# Nanobody variants against a bacterial BolA family transcriptional regulator

A helix-borne tyrosine, flanked by aliphatic and basic residues and by a neighboring β-strand, marked the site examined on this bacterial BolA family transcriptional regulator. All structures and outcomes described here were computed by structure prediction, and none was confirmed by experiment.

Target sequence: MPVSAQQIETRLREVLDPVVLAVQDDSHLHAGHAGAREGRHFSVHVVSQRFHGLSRLARHRLVYDALAPLIPQGIHALALRTQAPDET

Starting nanobody (VHH) sequence: ELQLVESGGGLVQAGGSLTVSCAASGFTLSSYNMHWSRQAPGKERELVATIILGDLILYADTVKGRFTISRDNAKNTLYLQMNSLKPEDTAMYYCARGDVMNFSFDYWGQGTQVTVSG

The predicted pose of the binder on its target:
């Protein structure tokens, strides 16, 4: 089964305990890209206390670690917006 | 000029081993996420292995334990060591680059064919 926005959402809630989470399947917006036929494109906005005091790169690493089981199952792109609660 | 050039493909017997290489030019390989994908005839291209943020390594379940991704920064070259090869591993193998801040595939090589017989 293809990876879904719901699977991504479930995994991120389990690992990052976010106060805000939005996952959007953007695959239709990227039709015609070389990679579009090979997997799914997602936009992720996640607000979590786990990001407090971390650089943007370190925050993205936490997201990649959380999604590690799903990435090889068909995630072709992740556009990430990562914030701590005090930055909203 | 940005280039990714795969090599090392060929015909190999089932159970055998093969290493494919990807020579990068026009950029520093270690500054990007680097991926191996493959595409068999009539199938979608699938991610095989990736090095994310320089040190997080992920594998597709179908190759885990058999394939190893690595890189040589001095040679600016990415490798895929493939052991215990199966006919199902027959595919064109592509090297790809992605931005470290967003997971993506923003440039692809032309591929090297791996054919596993038996």
């Amino acid at each position: 089964m293809p990876v879904s926005a719901q699977q991504i959402e479930t995994r991120l809630r389990e690992v990052l305990d976010p106060v805000v989470l939005a996952v959007q399947d953007d695959s239709h917006l990227h039709a015609g890209h070389a990679g579009a036929r090979e997997g799914r494109h997602f936009s992720v906005h996640v607000v979590s206390q786990r990001f407090h005091g971390l650089s943007r790169l370190a925050r993205h690493r936490l997201v990649y670690d959380a999604l590690a089981p799903l990435i090889p199952q068909g995630i072709h792109a992740l556009a990430l917006r990562t914030q701590a609660p005090d930055e909203t | 000029e940005l280039q990714l050039v795969e090599s090392g493909g060929g015909l190999v017997q089932a159970g055998g081993s093969l290493t494919v290489s990807c020579a990068a030019s026009g950029f520093t390989l270690s500054s990007y996420n680097m991926h191996w994908s493959r595409q068999a005839p009539g199938k979608e291209r699938e991610l095989v292995a990736t090095i994310i943020l320089g040190d997080l390594i992920l594998y597709a379940d179908t190759v885990k334990g058999r394939f190893t991704i690595s890189r040589d920064n001095a040679k600016n070259t990415l490798y895929l060591q493939m052991n215990s090869l199966k006919p199902e591993d027959t595919a064109m193998y592509y090297c790809a680059r992605g931005d470290v801040m967003n997971f993506s595939f923003d440039y692809w090589g032309q591929g090297t064919q791996v054919t596993v017989s038996g």

Residues were numbered sequentially along each chain, without an antibody numbering scheme. In the starting model, that tyrosine, target Tyr64, met two of the binder's complementarity-determining loops. CDR2 lay along the helical surface from target Leu57 to Ile71, while CDR3 reached both that surface and the strand from His76 to Leu80. In the binder's framework, Leu47 touched target Ile71 and Pro72, and Arg45 formed a salt bridge with target Glu38.

Each design was made from, and compared with, the incumbent, meaning the best sequence up to that point.

## Design 1: M101E/F103Y/S104Y

In CDR3, Met101 had contacted target Arg56, Leu57 and His60, Phe103 had nestled among target Tyr64, Ile71, Ile75, His76 and Leu78, and Ser104 had grazed target His76. The triple mutant scored below the starting sequence. It could not be placed reliably on the target. Added charge or bulk may have disturbed the packing, but no single mutation could be blamed.

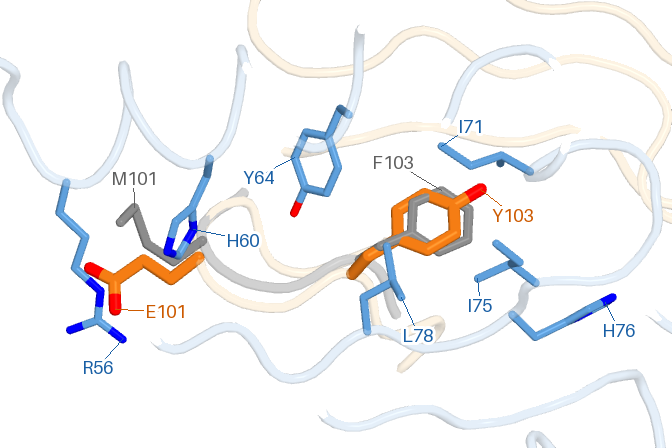
M101E and F103Y, with old side chains in gray, new ones in orange, and target residues including Arg56, His60, Tyr64 and Leu78 in blue. Only one of the repeated predictions is pictured each time, with dashes for its possible hydrogen bonds; a bond that most other predictions lack is treated as absent in the text.

## Design 2: I57K

Ile57 in CDR2, which had no persistent contact with the target, became lysine. The calculation disfavored the change. The binding orientation became uncertain, and the contacts offered no explanation.

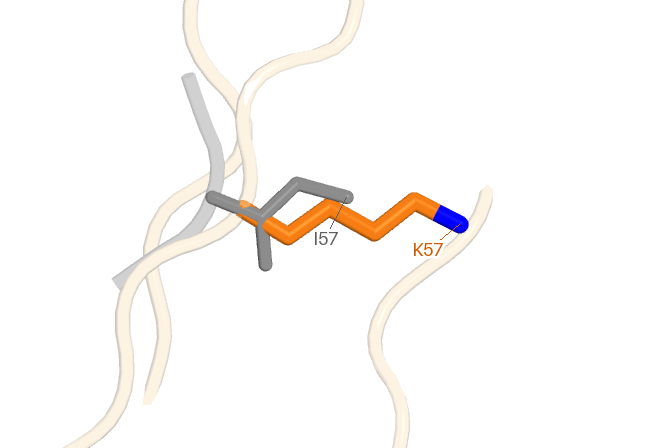
I57K overlaid on the earlier design's pose, with no target residue near enough to draw.

## Design 3: L58F

Phenylalanine replaced CDR2 Leu58, which had rested against target Ala68 and Ile71. This design came out behind in the prediction. No dependable binding mode emerged, possibly because a rigid aromatic ring fitted this patch of helix less well than an aliphatic side chain.

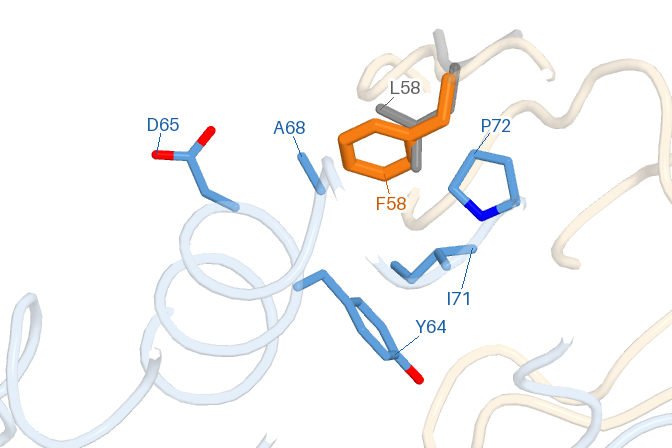
L58F beside target Tyr64, Asp65, Ala68, Ile71 and Pro72.

## Design 4: F103G

Glycine removed the CDR3 side chain that had lain between target Tyr64 and Ile71 on one hand and Ile75, His76 and Leu78 on the other. The modelled interface deteriorated sharply. The binder lacked a well-defined position, probably because it had lost a large hydrophobic contact and gained loop flexibility.

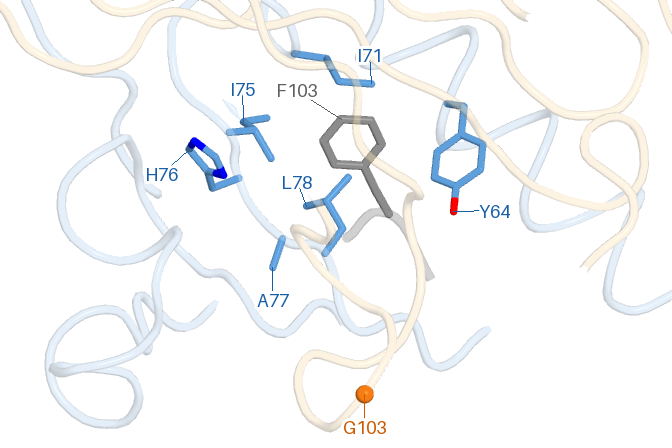
F103G overlaid on the earlier design's pose, near target Tyr64, Ile71, Ile75 and Leu78.

## Design 5: F103I

The same binder phenylalanine, spanning the target's helix and strand, was exchanged for isoleucine. The variant scored below the incumbent, still the starting sequence. Its placement was unreliable, although the penalty was smaller than with glycine. This suggested that a branched hydrophobic group could only partly substitute for the flat ring.

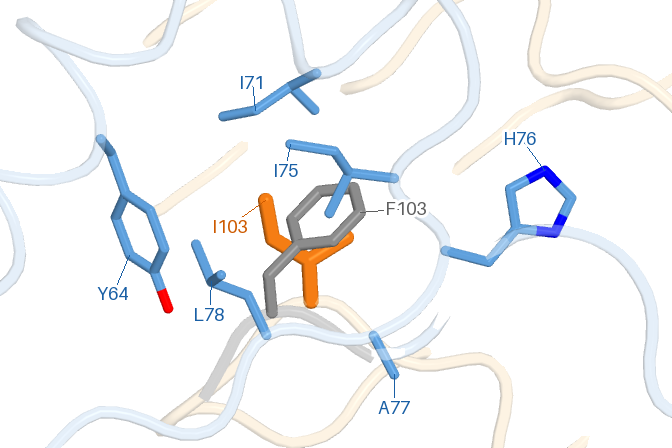
F103I among target Tyr64, Ile71, Ile75, His76, Ala77 and Leu78.

## Design 6: L29F

Leu29 in CDR1, without a lasting target contact, became phenylalanine. The modelled interface improved, and L29F was carried forward. Phe29 did not engage the target either, but contacts appeared elsewhere: binder Glu44 met target Arg37, binder Asn102 met target Ala79, and the backbone of binder Met101 hydrogen-bonded to target Tyr64. The ring may have acted indirectly by settling the nanobody's own loops.

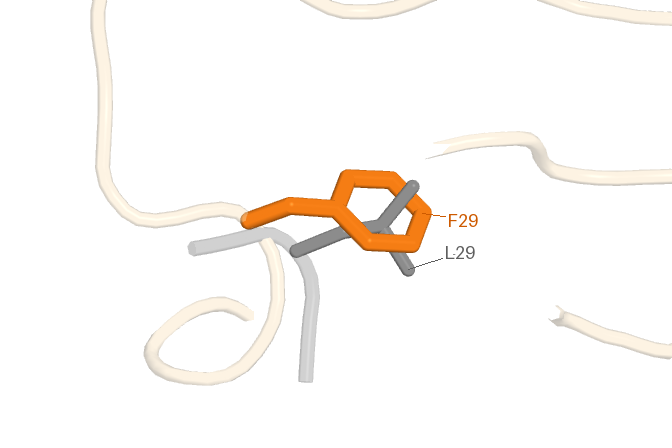
L29F, with no target residue close enough to show.

## Design 7: I52V/M101E/N102Y

CDR2 Ile52 had touched target Tyr64. In CDR3, Met101 had lain against target Arg56, Leu57 and His60, while Asn102 had contacted target Ala79 and hydrogen-bonded to the Leu80 backbone. The combination fell far behind the L29F incumbent in the prediction. No trustworthy complex resulted. Glutamate may have suited the methionine's niche poorly, or tyrosine may have forfeited the bond to the strand, but the effects were not separable.

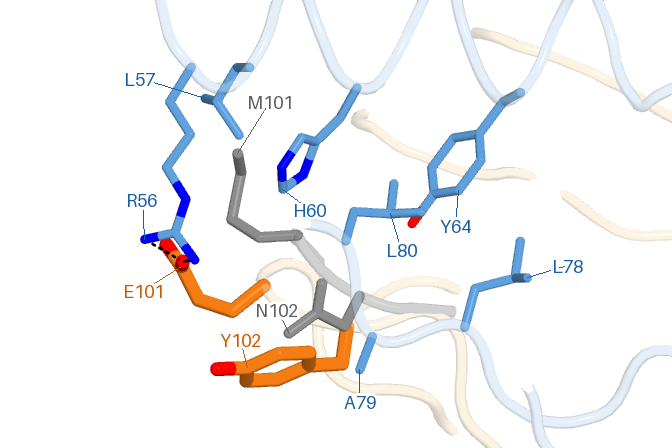
M101E and N102Y near target Arg56, Leu57, His60, Ala79 and Leu80.

## Design 8: I52V/L58W/M101L

Three hydrophobic binder residues changed: Ile52 beside target Tyr64, Leu58 beside target Ala68 and Ile71, and Met101 beside target Arg56, Leu57 and His60. This design was predicted to bind much more weakly. Its orientation was unresolved. Crowding by tryptophan would have been consistent with L58F, though either accompanying mutation could have contributed.

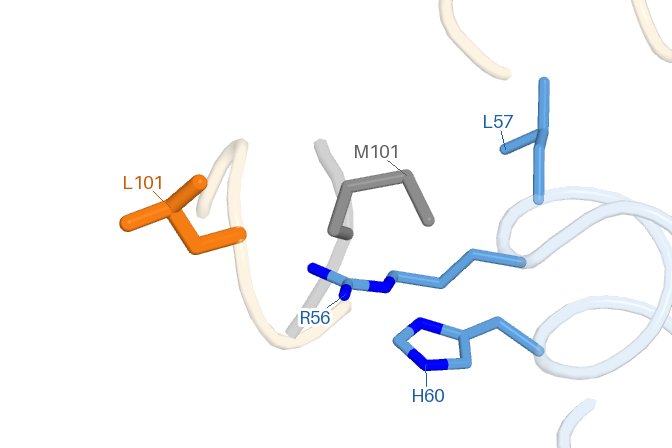
M101L next to target Arg56, Leu57 and His60.

## Design 9: F103G

Glycine replaced binder Phe103 in the L29F background, where the ring still sat between target Tyr64 and the strand. The calculation strongly disfavored it. The complex was again poorly defined, suggesting that Phe29 could not compensate for the missing ring.

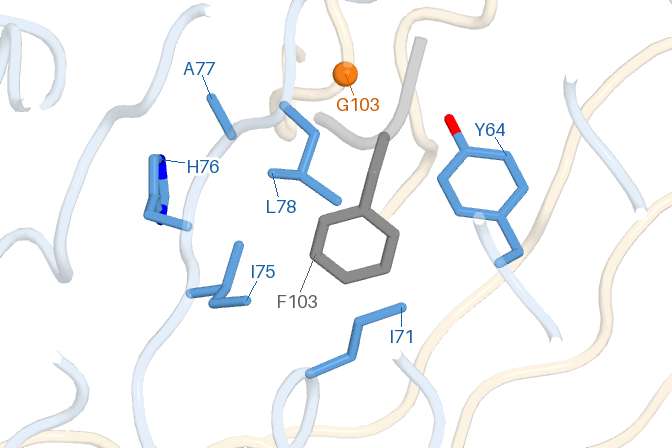
F103G superimposed on the earlier design's pose, beside target Tyr64, Ile71, His76 and Leu78.

## Design 10: F29I

Isoleucine was substituted for CDR1 Phe29, which had no stable partner on the target. The design scored below the incumbent. Ile29 likewise made no regular contact, so direct interactions did not explain the result. With phenylalanine ahead of both leucine and isoleucine, a preference for aromatic packing within the nanobody seemed plausible.

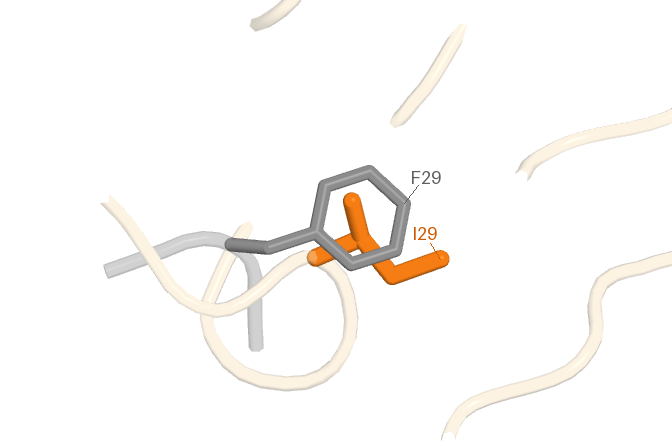
F29I, with no target residue within drawing range.

## Design 11: M101Y

CDR3 Met101, in contact with target Arg56, Leu57 and His60, became tyrosine. The modelled interface deteriorated. Tyr101 still touched Arg56 and Leu57 and kept its backbone hydrogen bonds to target His60 and Tyr64, but packing against His60 disappeared, as did the contact between binder Glu44 and target Arg37. The stiff ring may have conformed less readily to this surface.

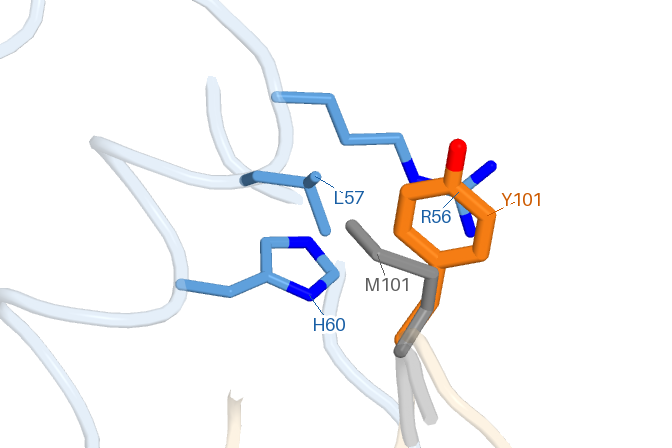
M101Y against target Arg56, Leu57 and His60.

## Design 12: I57K/L58I/M101L

In CDR2, Ile57 had lacked a consistent contact and Leu58 had touched target Ala68 and Ile71. In CDR3, Met101 had met target Arg56, Leu57 and His60. The design came out ahead in the prediction, and all three mutations entered the incumbent.

Lys57 made no steady contact, while Ile58 touched target Ala68 and Pro72. Leu101 retained Arg56, Leu57 and both backbone hydrogen bonds but no longer rested on His60, and binder Leu53 lost contact with target Leu57. A better fit at position 58 was one possible cause, although this comparison could not assign credit. I57K, disfavored alone in the starting background, may simply have been tolerated.

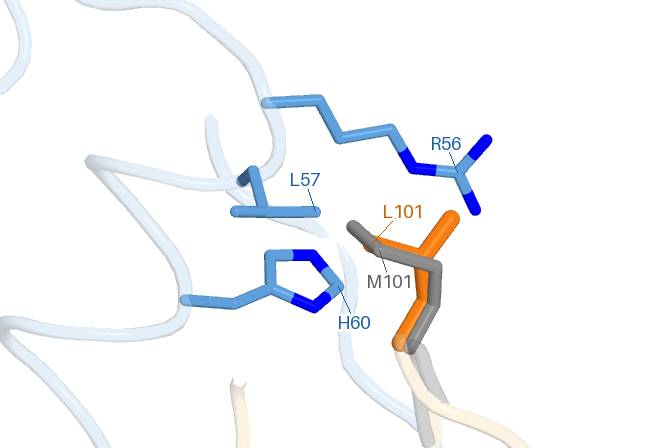
M101L with target Arg56, Leu57 and His60.

## Design 13: F103G

Binder Phe103, still surrounded by target Tyr64, Ile71, Ile75, His76 and Leu78, became glycine in the updated incumbent. The variant scored far below its parent. As in the earlier backgrounds, no credible arrangement was obtained, which supported an anchoring role for the ring.

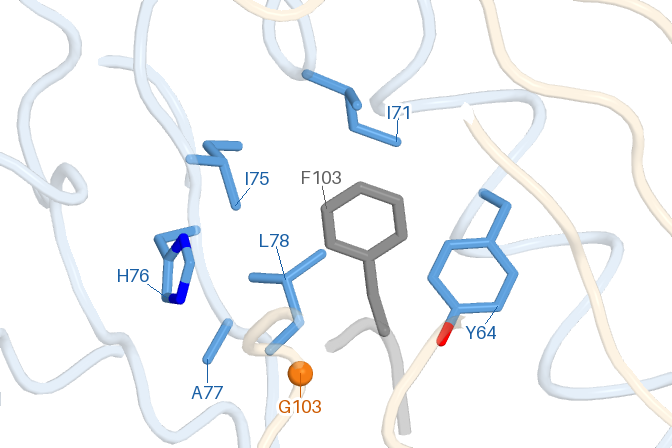
F103G laid onto the earlier design's pose, amid target Tyr64, Ile71, Ile75 and Leu78.

## Design 14: V100Y

Val100 in CDR3, which had only brushed target Leu57, was changed to tyrosine. The resulting nanobody was predicted to bind more tightly and became the incumbent. Tyr100 lay against Leu57, its longer side chain apparently covering hydrophobic surface that valine could scarcely reach.

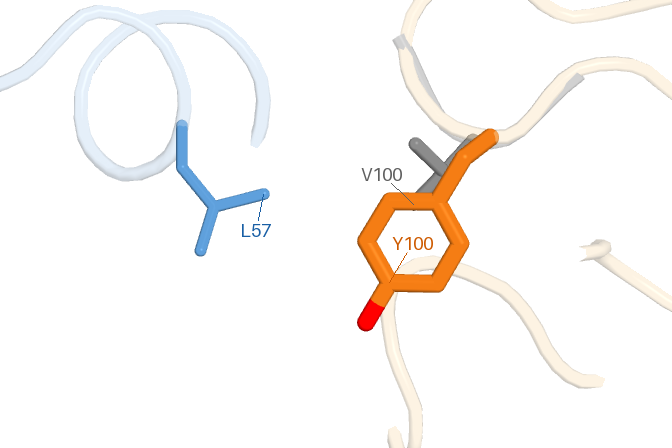
V100Y beside target Leu57.

## Design 15: I52L

CDR2 Ile52, a neighbor of target Tyr64, was replaced by its isomer leucine. This mutation was heavily disfavored by the calculation. Leu52 still touched Tyr64, but the binder adopted a different pose. Because size and hydrophobicity hardly changed, the location of the side-chain branch probably mattered for seating CDR2.

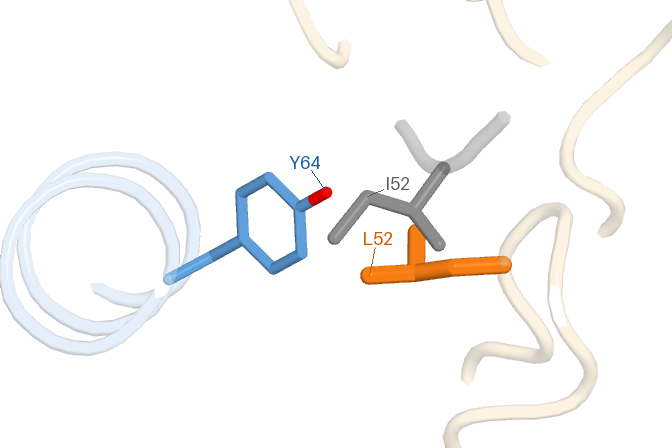
I52L beside target Tyr64.

## Design 16: Y59W

Tryptophan replaced CDR2 Tyr59, which had made only glancing contact with target Pro72. Predicted binding was much weaker, and the binder could not be positioned with confidence. So marginal a contact did not account for the loss. The larger ring might instead have disrupted the nanobody's local structure.

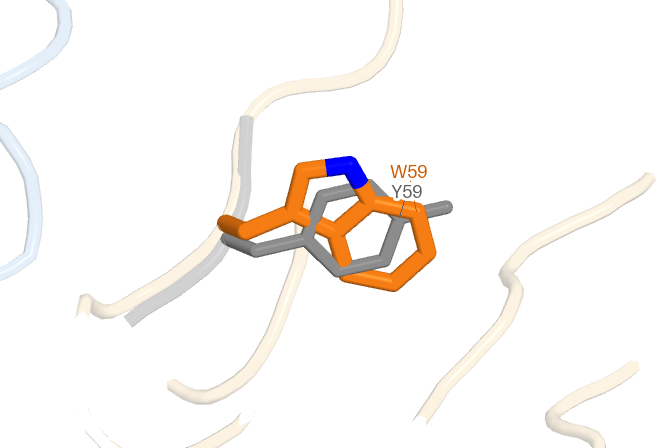
Y59W overlaid on the earlier design's pose, with no target residue near enough to appear.

## Design 17: I58L

Binder Ile58, resting on target Ala68 and Pro72, was returned to leucine. The reversion scored below the incumbent. Leu58 kept Ala68 but exchanged Pro72 for Ile71. This isolated a preference for isoleucine in this background, perhaps reflecting its fit against the proline, and suggested that L58I had contributed to design 12.

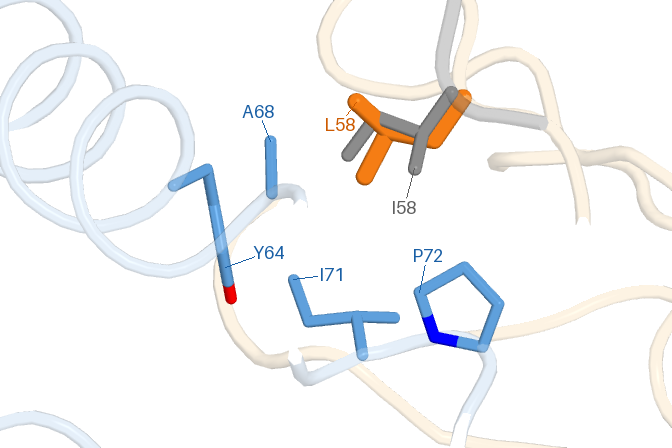
I58L near target Tyr64, Ala68, Ile71 and Pro72.

## Design 18: F103P

Proline was introduced at binder Phe103, which had supplemented its ring contacts with backbone hydrogen bonds to target Tyr64 and to the main chain of target Leu78. The design came out far behind in the prediction, with no reliable binding geometry. Proline lacks both the aromatic ring and a backbone NH, so it may have compromised packing and strand pairing together.

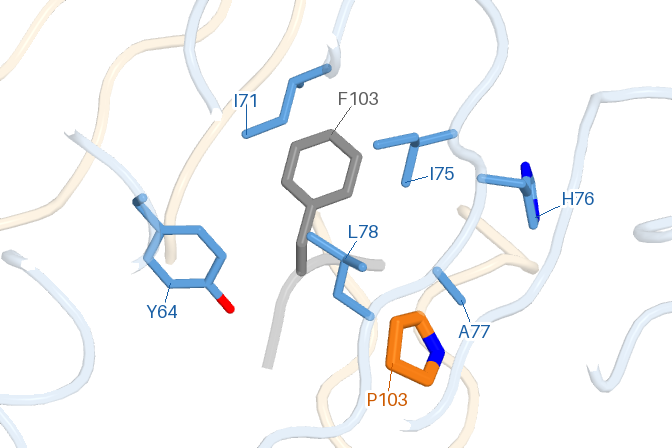
F103P superimposed on the earlier design's pose, near target Tyr64, His76, Ala77 and Leu78.

## Design 19: L53I

CDR2 Leu53, which in the incumbent touched target Leu57, His60, Arg61 and Tyr64, became isoleucine. The modelled interface deteriorated greatly. Ile53 made only a backbone hydrogen bond to Arg61. The salt bridge from binder Asp55 to Arg61 was lost, along with the contact between binder Asn102 and target Ala79. Branching nearer the backbone probably kept the side chain from settling onto the helix, displacing other contacts in turn.

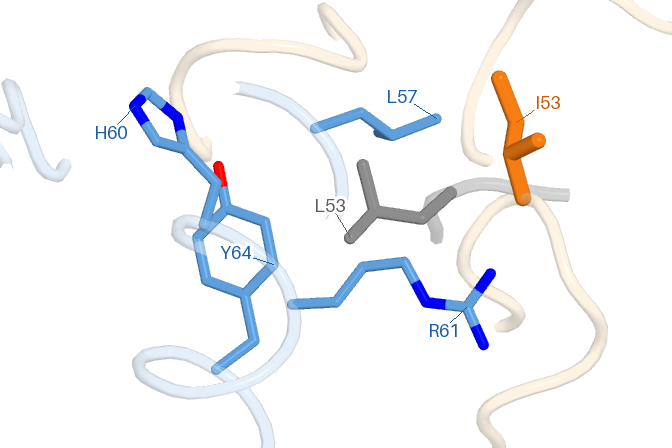
L53I alongside target Leu57, His60, Arg61 and Tyr64.

## The final incumbent: L29F/I57K/L58I/V100Y/M101L

Design 14 was the best of the series. It scored far above the starting nanobody, and its interface was predicted with confidence.

Final sequence: ELQLVESGGGLVQAGGSLTVSCAASGFTFSSYNMHWSRQAPGKERELVATIILGDLKIYADTVKGRFTISRDNAKNTLYLQMNSLKPEDTAMYYCARGDYLNFSFDYWGQGTQVTVSG

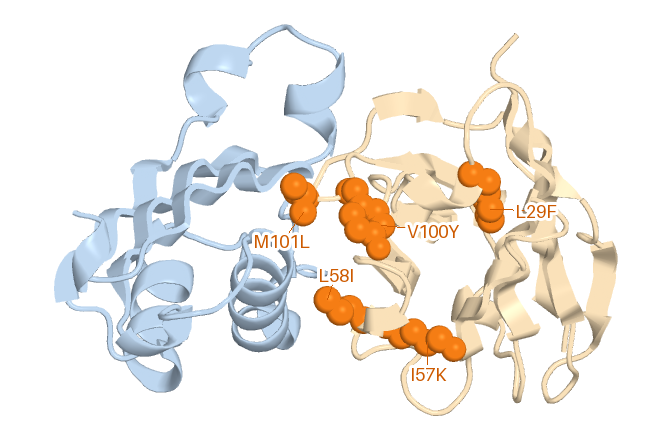
The whole final complex, with the target in pale blue, the binder in pale orange, and side chains differing from the start as orange spheres.

## What the predictions favored

The predictions favored closely fitted hydrophobic side chains around target Tyr64. In CDR3, Phe103 bridged helix and strand and was preferred to every replacement tried. Tyrosine at binder position 100 reached target Leu57, and position 101 accommodated methionine or leucine, which were never compared in isolation. In CDR2, the preferred shapes were specific: isoleucine at 52 against target Tyr64, leucine at 53 along the helix, and isoleucine at 58 against target Ala68 and Pro72. Away from the interface, phenylalanine was favored at binder position 29.

The best model also retained polar links from binder Asp55 to target Arg61, from binder Asn102 to the target Leu80 backbone, and between the backbones of binder Phe103 and target Leu78, although their individual contributions were not tested.

The calculations argued against removing the ring at binder position 103, placing aromatics at 58 or 101, and putting tryptophan at 59. Glutamate at 101 was suspect, but appeared only in combinations. They also warned against treating leucine and isoleucine as interchangeable at 52, 53 or 58, where the modelled interface appeared to depend on side-chain shape.